Side-chain changes in a minibinder against a restriction enzyme domain

The target is a protein from Cytophagales that contains a type I restriction enzyme R protein N-terminal domain. Its binding site spans lysine-rich strands, a short helical stretch near the N terminus, a helix bearing proline and tryptophan, and nearby loops.

Target sequence: MMQPIADLTLQFPPYDYKLKKKDGKLYIFDSIAKKYRLLSPEEWVRQHCLQYITNHLQYPSGMIQIEGGIIVNQLQRRSDIQIFAKDGTVFMVIECKAPHVKLTEITWQQISQYQKQINSKYLVLTNGLETKLLEIDLLHQKTNTLTHFPIYS

Starting binder, 90 residues: SRRRLRRLIRRVEKYIGDAIAESSSSEEEIDDDDEDGEEVSAPMKQLVHVYFSLRALLPQALRSSSSSSDELEKRIDEYEEKVDRLIELL

Predicted starting complex, target first:
């Protein structure tokens, strides 16, 4: 009984992540981008989420992009996970937050503004402790709340 | 308790220093083959895991008046023992 006590605090399972240290800072490996990203609470959540959707849910890694093509403003670049469908449309966008950030209610107005920038079938918000999964129904101007990640299609 | 959890987090922070960034400038990156980057030791890697686990517990401890404070104290005890062992391996 010498195994460490593993406590799954995040909703995403633990995995064998890679770390590097440079100039006193820690970096975590991003297998999609093939580079080490500065480690922060938000990046920790993002990398665990990426691992979950690719390895447990079998989302194709070749369809996943981080920070690709989205510019919110000059001072802030989004580090969202974007998953593309086979037809080139956006299947899902995942916005990752640090665990201490409380997920707020999202109004249809906020969602419709977001959809003008990225029109996705699913929108996911997660801080690793809580995850809100939304299916976007633009026709009826509403969202449907999901309890599980959808199957990639 | 909340105070005990915060003290344990600060104790771990002494060993990982300011190596964990705040999220606002998280676009910094290094290449996979960067020669100056150092591999992180197994005990340090586990300590980083413990750090984030403890940080994740803090919102839960603050959010409620500890409806199961015995359970929280037990988890803190387990993490503290793990921290003690990991520090000895550093």
């Amino acid at each position: 009984m010498m195994q460490p006590i593993a406590d799954l605090t995040l909703q995403f399972p633990p995995y064998d992540y890679k770390l590097k240290k440079k100039d006193g800072k820690l970096y975590i490996f991003d297998s999609i981008a093939k580079k080490y990203r500065l480690l922060s609470p938000e990046e920790w959540v993002r990398q665990h989420c990426l691992q979950y959707i690719t390895n447990h849910l079998q989302y194709p890694s070749g369809m996943i992009q981080i920070e690709g093509g989205i510019i919110v403003n000059q001072l802030q670049r989004r580090s969202d996970i974007q998953i593309f469908a086979k037809d080139g449309t956006v299947f899902m966008v995942i916005e990752c937050k640090a665990p201490h950030v409380k997920l707020t209610e999202i109004t249809w107005q906020q969602i419709s503004q977001y959809q003008k920038q990225i029109n996705s079938k699913y929108l996911v918000l997660t801080n690793g402790l809580e995850t809100k999964l939304l299916e976007i129904d633009l026709l009826h101007q509403k969202t449907n709340t999901l309890t599980h990640f959808p199957i990639y299609s | 308790s909340r105070r005990r959890l915060r003290r344990l987090i600060r104790r771990v922070e002494k060993y990982i220093g300011d190596a964990i960034a705040e999220s606002s400038s998280s676009e910094e990156e290094i290449d996979d083959d960067d020669e100056d980057g150092e591999e992180v030791s197994a005990p340090m890697k586990q300590l980083v895991h413990v750090y984030f686990s403890l940080r994740a517990l803090l919102p839960q401890a603050l959010r409620s008046s500890s409806s199961s404070s015995d359970e929280l104290e037990k988890r803190i005890d387990e993490y503290e023992e793990k921290v003690d062992r990991l520090i000895e391996l550093l």

The binder lays a long acidic loop along the target's strands, while its second and third helices cover the adjoining surface. Nothing here was measured: both the structures and the effects on binding are computed. Each round makes changes to the parent, the best binder so far, which is replaced only when a variant improves on it.

Round 1, Ala56→Asp/Ser64→Ala, leaves predicted binding essentially unchanged. In helix 2, Ala56 rests on target Thr9, whereas the aspartate lies against target Pro99. Loop position 64 has no lasting contact in either form. The salt bridge from binder Arg75 to target Asp7 disappears without evident cost.

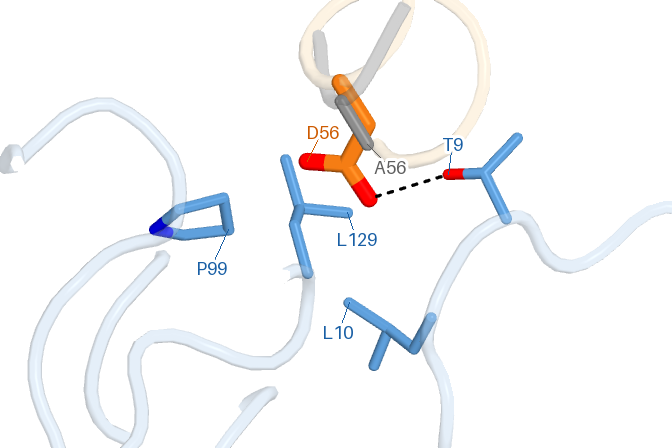
Ala56→Asp with target Thr9, Leu10, Pro99 and Leu129; close-ups show the old side chain in gray, the new one in orange and target residues in blue. In every panel, a dashed line is a polar contact in that particular model; the text counts only contacts that most of the models share.

In round 2, Glu29→Met/Ile30→Val is expected to have little effect on affinity. Methionine trades the loop's salt bridges to target Lys35 and Arg37 for packing, while binder Asp31 pairs with Lys35, perhaps compensating. The shorter valine loses side-chain contact with target Lys20 and Tyr36 but keeps Lys22, Tyr27 and the backbone hydrogen bond to Tyr36.

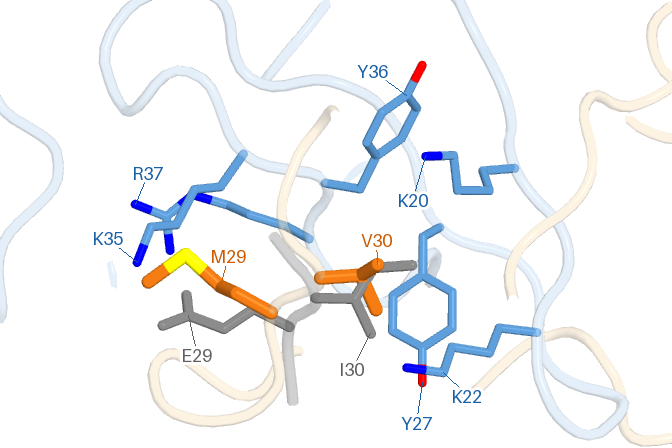
Glu29→Met and Ile30→Val with target Lys20, Lys22, Tyr27, Lys35, Tyr36 and Arg37.

With Ser53→Lys/Arg75→Gln in round 3, predicted binding is weaker. Neutral glutamine in helix 3 cannot keep the arginine's salt bridge to target Asp7. Lys53 in helix 2, replacing a serine that only grazes target Thr9, takes over that bridge, and binder Glu28 stops packing against target Tyr27. Supplying the charge from another helix may not be equivalent, though either change could be responsible.

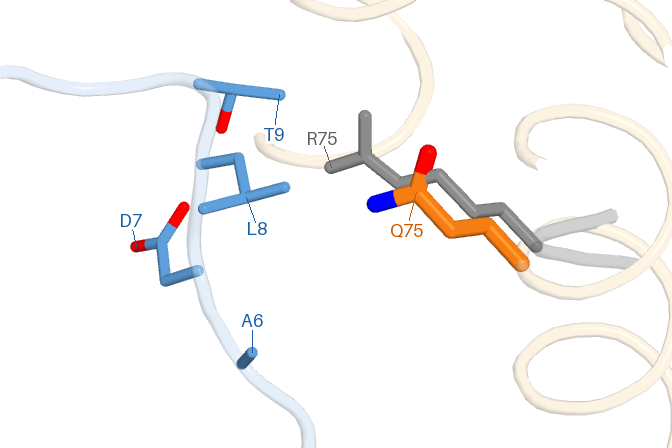
Arg75→Gln with target Ala6, Asp7, Leu8 and Thr9.

Round 4 brings Lys45→Arg/Glu78→Gln, and predicted affinity holds steady. Lys45 in helix 2 forms a salt bridge with target Asp16 and hydrogen-bonds to Tyr17. Arginine gives up the bridge but stays against Tyr17 and adds packing on target Leu19. Gln78 in helix 3 lets go of target Ile5. Neither lost contact appears essential.

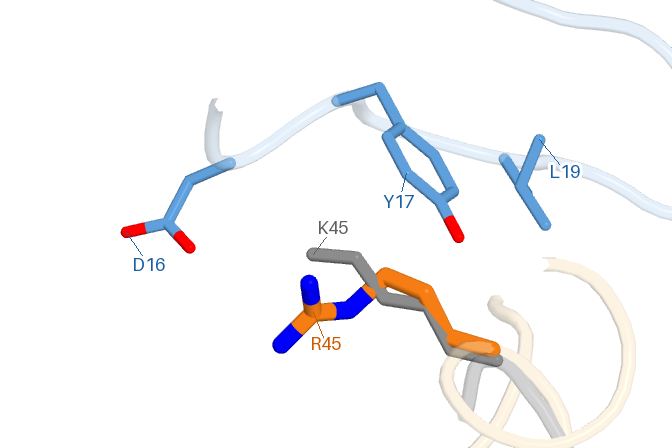
Lys45→Arg with target Asp16, Tyr17 and Leu19.

The round 5 variant, Asp36→Gly/Lys82→Glu, is predicted to bind about as tightly as the parent. Glycine removes a loop side chain that leans on target Lys22, and the charge reversal in helix 3 ends a contact with target Pro4. Both contacts seem peripheral.

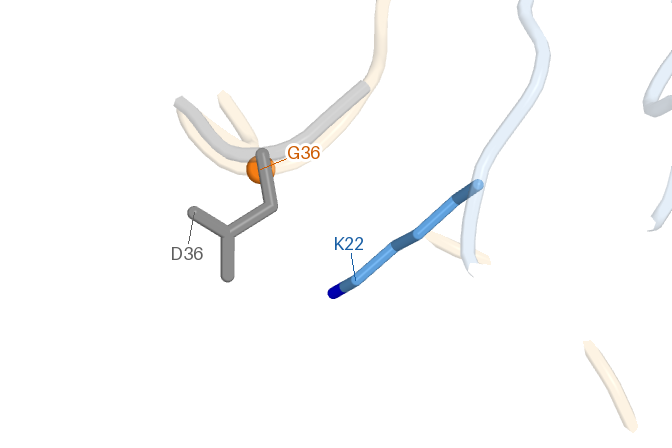
Asp36→Gly with target Lys22.

For Asp18→Val/Asp34→Thr, in round 6, predicted binding stays level. Asp18 scarcely reaches target Gly24, but valine nestles against Lys21, Gly24 and Leu26. Thr34 exchanges a salt bridge with target Lys22 for a hydrogen bond to Lys20. The loop gains backbone hydrogen bonds elsewhere, while binder Ala19 leaves target Lys25 and Leu26, so gains and losses may cancel.

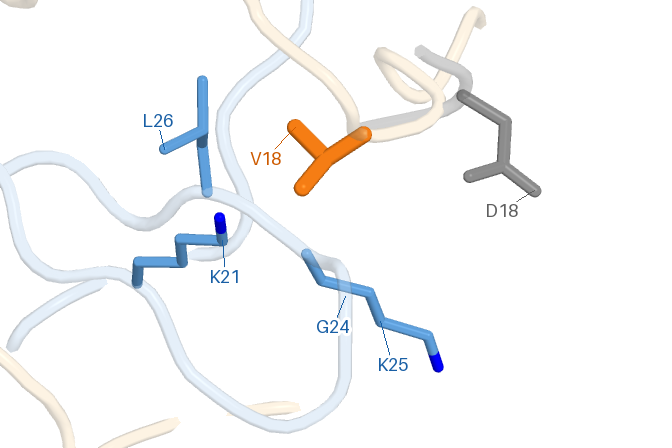
Asp18→Val with target Lys21, Gly24, Lys25 and Leu26.

Round 7 tests Ala21→Leu/Ala56→Thr, with no appreciable shift in expected affinity. The loop alanine sits on target Leu38 and hydrogen-bonds to the Leu39 backbone; the bulkier leucine does neither. Thr56 contacts target Leu8 instead of Thr9, and binder His49 and Ser53 also engage Leu8. These additions may offset the looser loop.

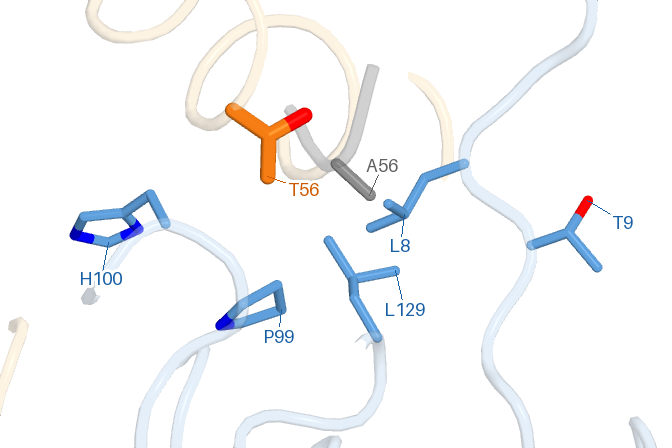
Ala56→Thr with target Leu8, Thr9, Pro99, His100 and Leu129.

In round 8, Asp33→Lys/Arg55→Asn makes little difference to predicted binding. Asp33 in the loop only brushes target Lys20, as Arg55 in helix 2 does target Pro41 and His100. Their replacements make no persistent contact, so there is probably little to lose.

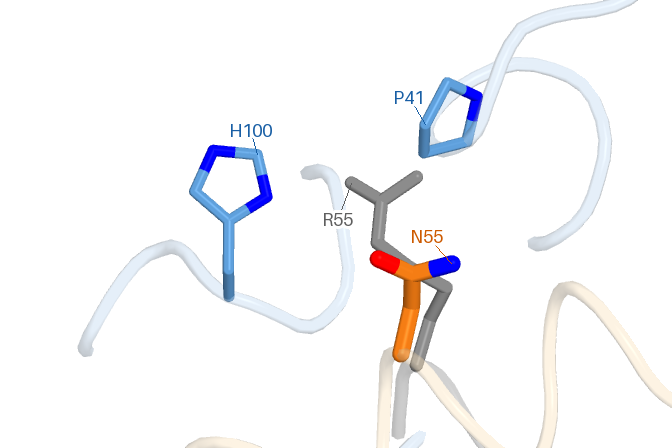
Arg55→Asn with target Pro41 and His100.

Phe52→Met/Leu57→Lys follows in round 9 and is predicted to bind much like the parent. From helix 2, Phe52 covers a largely nonpolar patch formed by target Leu39, Ser40, Pro41 and Trp44. Flexible methionine retains Pro41 and Trp44, and position 57 remains at the margin. The binder shifts, bringing its Ile16 onto target Leu26 and Ala19 onto Leu38, which may make up for the reduced coverage.

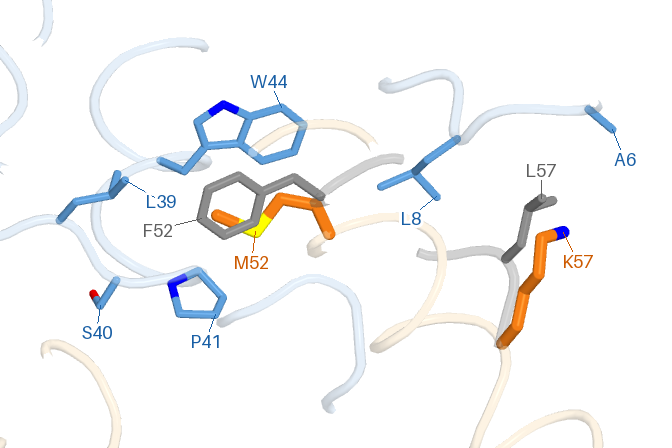
Phe52→Met and Leu57→Lys with target Ala6, Leu8, Leu39, Ser40, Pro41 and Trp44.

Round 10, Phe52→Tyr/Arg55→Leu, is expected to reduce affinity. Tyrosine covers the same patch as phenylalanine, and Leu55 adds packing on target Pro41, so the local contacts do not explain the result. Farther away, binder Ala19 and Ala21 lose their backbone hydrogen bonds to target Leu26 and Leu39. The extra hydroxyl may fit poorly, but its effect is not isolated.

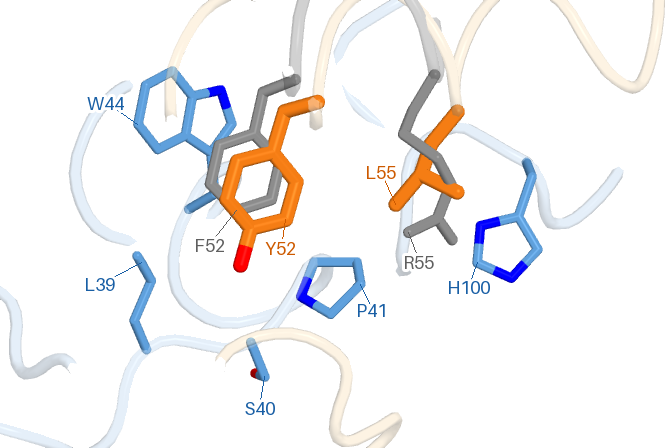
Phe52→Tyr and Arg55→Leu with target Leu39, Ser40, Pro41, Trp44 and His100.

With Glu38→Tyr/Lys45→Leu in round 11, predicted binding is far weaker. In the parent, the backbone of loop residue Glu38 pairs with that of target Lys21, and Lys45 engages target Asp16 and Tyr17. The variant cannot be placed reliably on the target, so its contacts are unknown and neither change can be singled out.

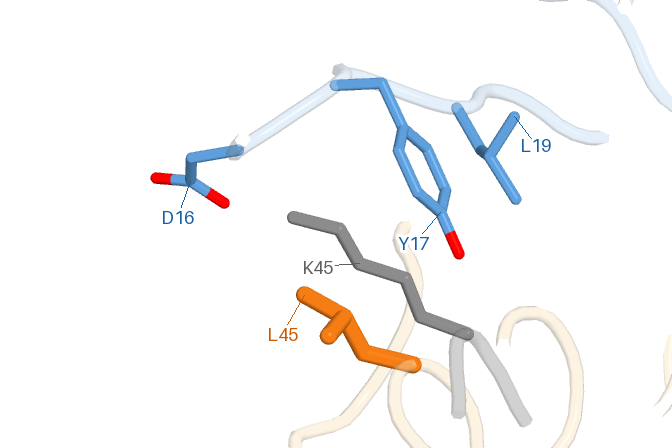
Lys45→Leu with target Asp16, Tyr17 and Leu19, the variant laid onto the parent's pose.

Round 12 introduces Glu28→Asp/Lys45→Val, and predicted binding is stronger. In the loop, the shorter aspartate gives up its links to target Lys25 and Tyr27 but keeps its packing and backbone hydrogen bond with Leu38. Val45 replaces lysine's polar interactions with compact packing on target Tyr17 and Leu19. Binder Val40 gains a backbone hydrogen bond to Leu19, and binder Asp18 and Ser24 engage target Lys25 and Leu38, respectively. The pair may let the loop settle more closely along the strands. This variant becomes the parent.

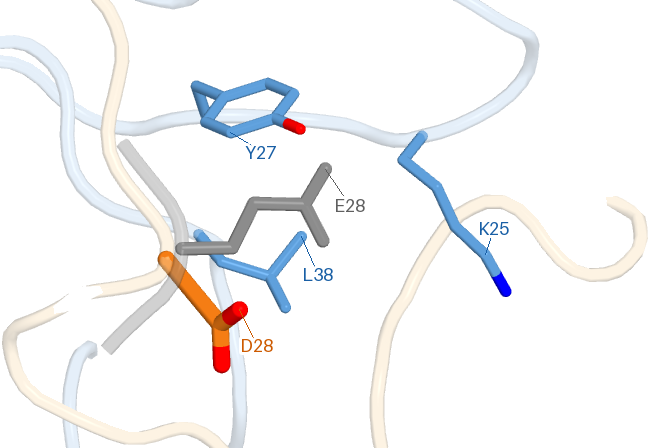
Glu28→Asp with target Lys25, Tyr27 and Leu38.

In round 13, Val45→Lys/Arg75→Lys is predicted to bind more weakly than the new parent. Lys45 restores the salt bridge to target Asp16, but binder His49 loses contact with target Tyr17. Lys75, shorter than arginine, no longer bridges to target Asp7. The result is consistent with a preference for valine at 45, arginine at 75, or both.

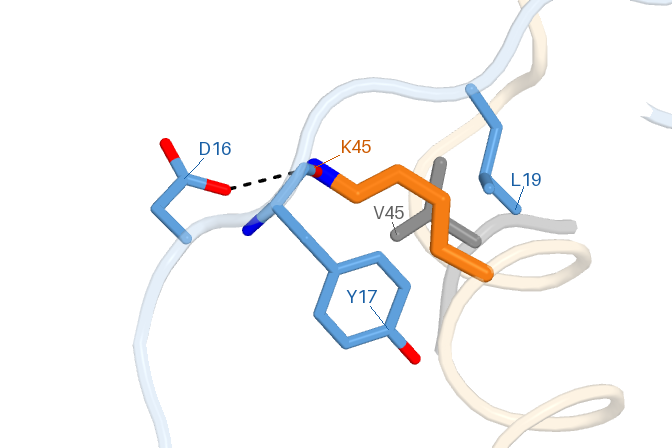
Val45→Lys with target Asp16, Tyr17 and Leu19.

The changes in round 14, Ala19→Ile/Phe52→Trp, are expected to reduce affinity sharply. Ile19 still touches target Leu26 but lacks alanine's backbone hydrogen bond to it. Tryptophan loses target Leu39, binder Ala21 detaches from target Leu38 and Leu39, and binder Arg63 approaches the like charge of target Lys102. Added bulk at either position may push the loop away from the strands.

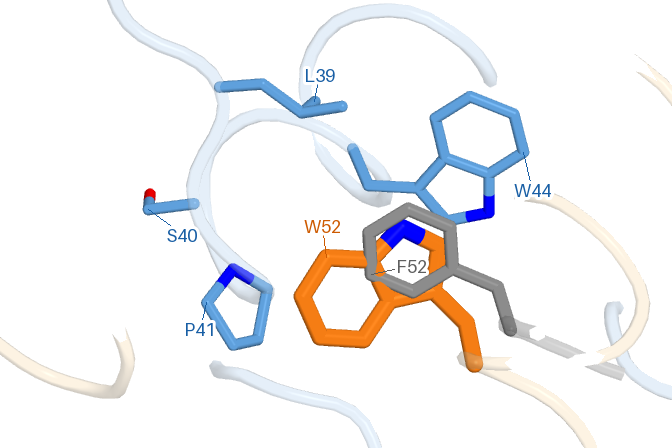
Phe52→Trp with target Leu39, Ser40, Pro41 and Trp44.

For Ile30→Arg/Ala42→Ile in round 15, predicted binding is much weaker. Ile30 lies against target Lys22, Tyr27 and Tyr36, with a backbone hydrogen bond to Tyr36, while Ala42 in helix 2 just skims target Met2. The binder now adopts a different pose in which neither new residue holds a contact. A positive charge plausibly suits this aromatic, lysine-flanked surface poorly, whereas valine was tolerated, although Ile42 may contribute.

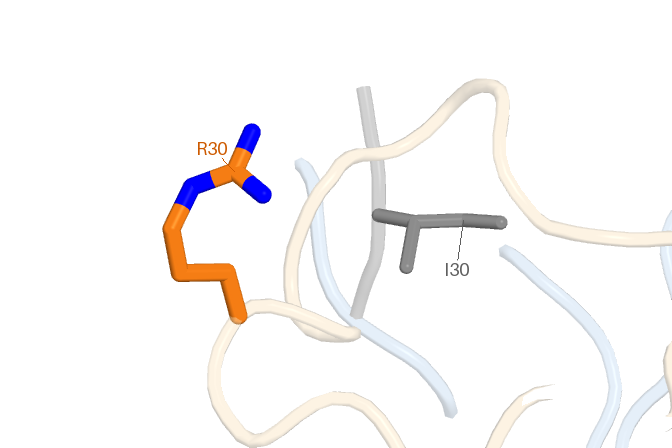
Ile30→Arg, with the parent laid onto the new pose and no target residue close enough to be drawn.

Round 16, Asp18→Val/Pro59→Ile, is expected to enhance affinity. Val18 trades a hydrogen bond with target Lys25 for packing on Lys21, Gly24 and Leu26. In helix 2, Pro59 touches only target Leu129 in this parent, while isoleucine also reaches Pro99 and His100. Removing proline may regularize the helix too, and binder Arg63 now hydrogen-bonds to the His100 backbone. These gains apparently outweigh the backbone hydrogen bonds lost by binder Ala19 and Ala21. Val18 brought no net gain in round 6, which points toward Ile59, but the parent and accompanying change differed there. Both changes are kept.

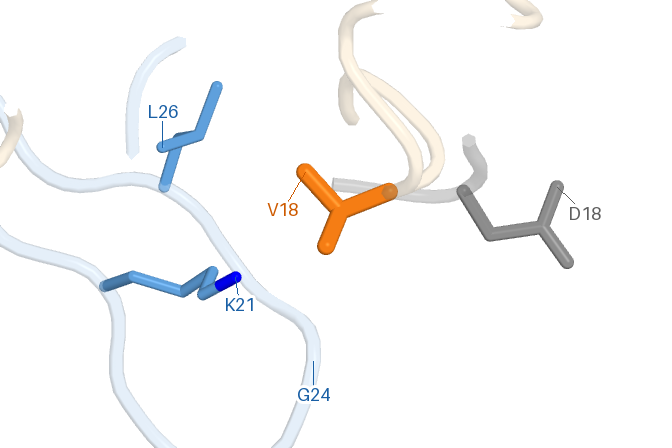
Asp18→Val with target Lys21, Gly24 and Leu26, the parent laid onto the new pose.

The best design overall thus carries Asp18→Val/Glu28→Asp/Lys45→Val/Pro59→Ile. It is predicted to bind far more tightly than the starting binder, with a confidently modelled interface.

Final binder: SRRRLRRLIRRVEKYIGVAIAESSSSEDEIDDDDEDGEEVSAPMVQLVHVYFSLRALLIQALRSSSSSSDELEKRIDEYEEKVDRLIELL

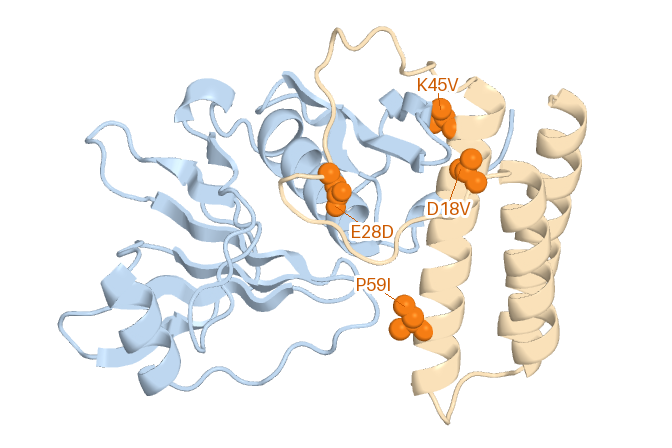
The final complex, with the target in pale blue, the binder in pale orange and side chains that differ from the start as orange spheres.

For this target, the predictions favor an acidic loop that follows the basic strands, with backbone hydrogen bonds from binder positions 28, 30, 38 and 40. Nonpolar side chains supply the packing: valine at 18 against target Leu26, isoleucine or valine at 30 against Tyr27, and valine at 45 against Tyr17 and Leu19. Helix 2 is also well served by phenylalanine at 52 over target Pro41 and Trp44, with methionine tolerated, and by isoleucine at 59 against Pro99, His100 and Leu129. Individual salt bridges often appear dispensable. Arginine at 75 is prudent to keep, since both variants replacing it have weaker predicted binding, although its bridge is absent from the final model.

The predictions argue against larger aromatics at 52, arginine at 30, and the combination of tyrosine at 38 with leucine at 45. Because every change was tested with a partner, these preferences remain inferences about the individual positions.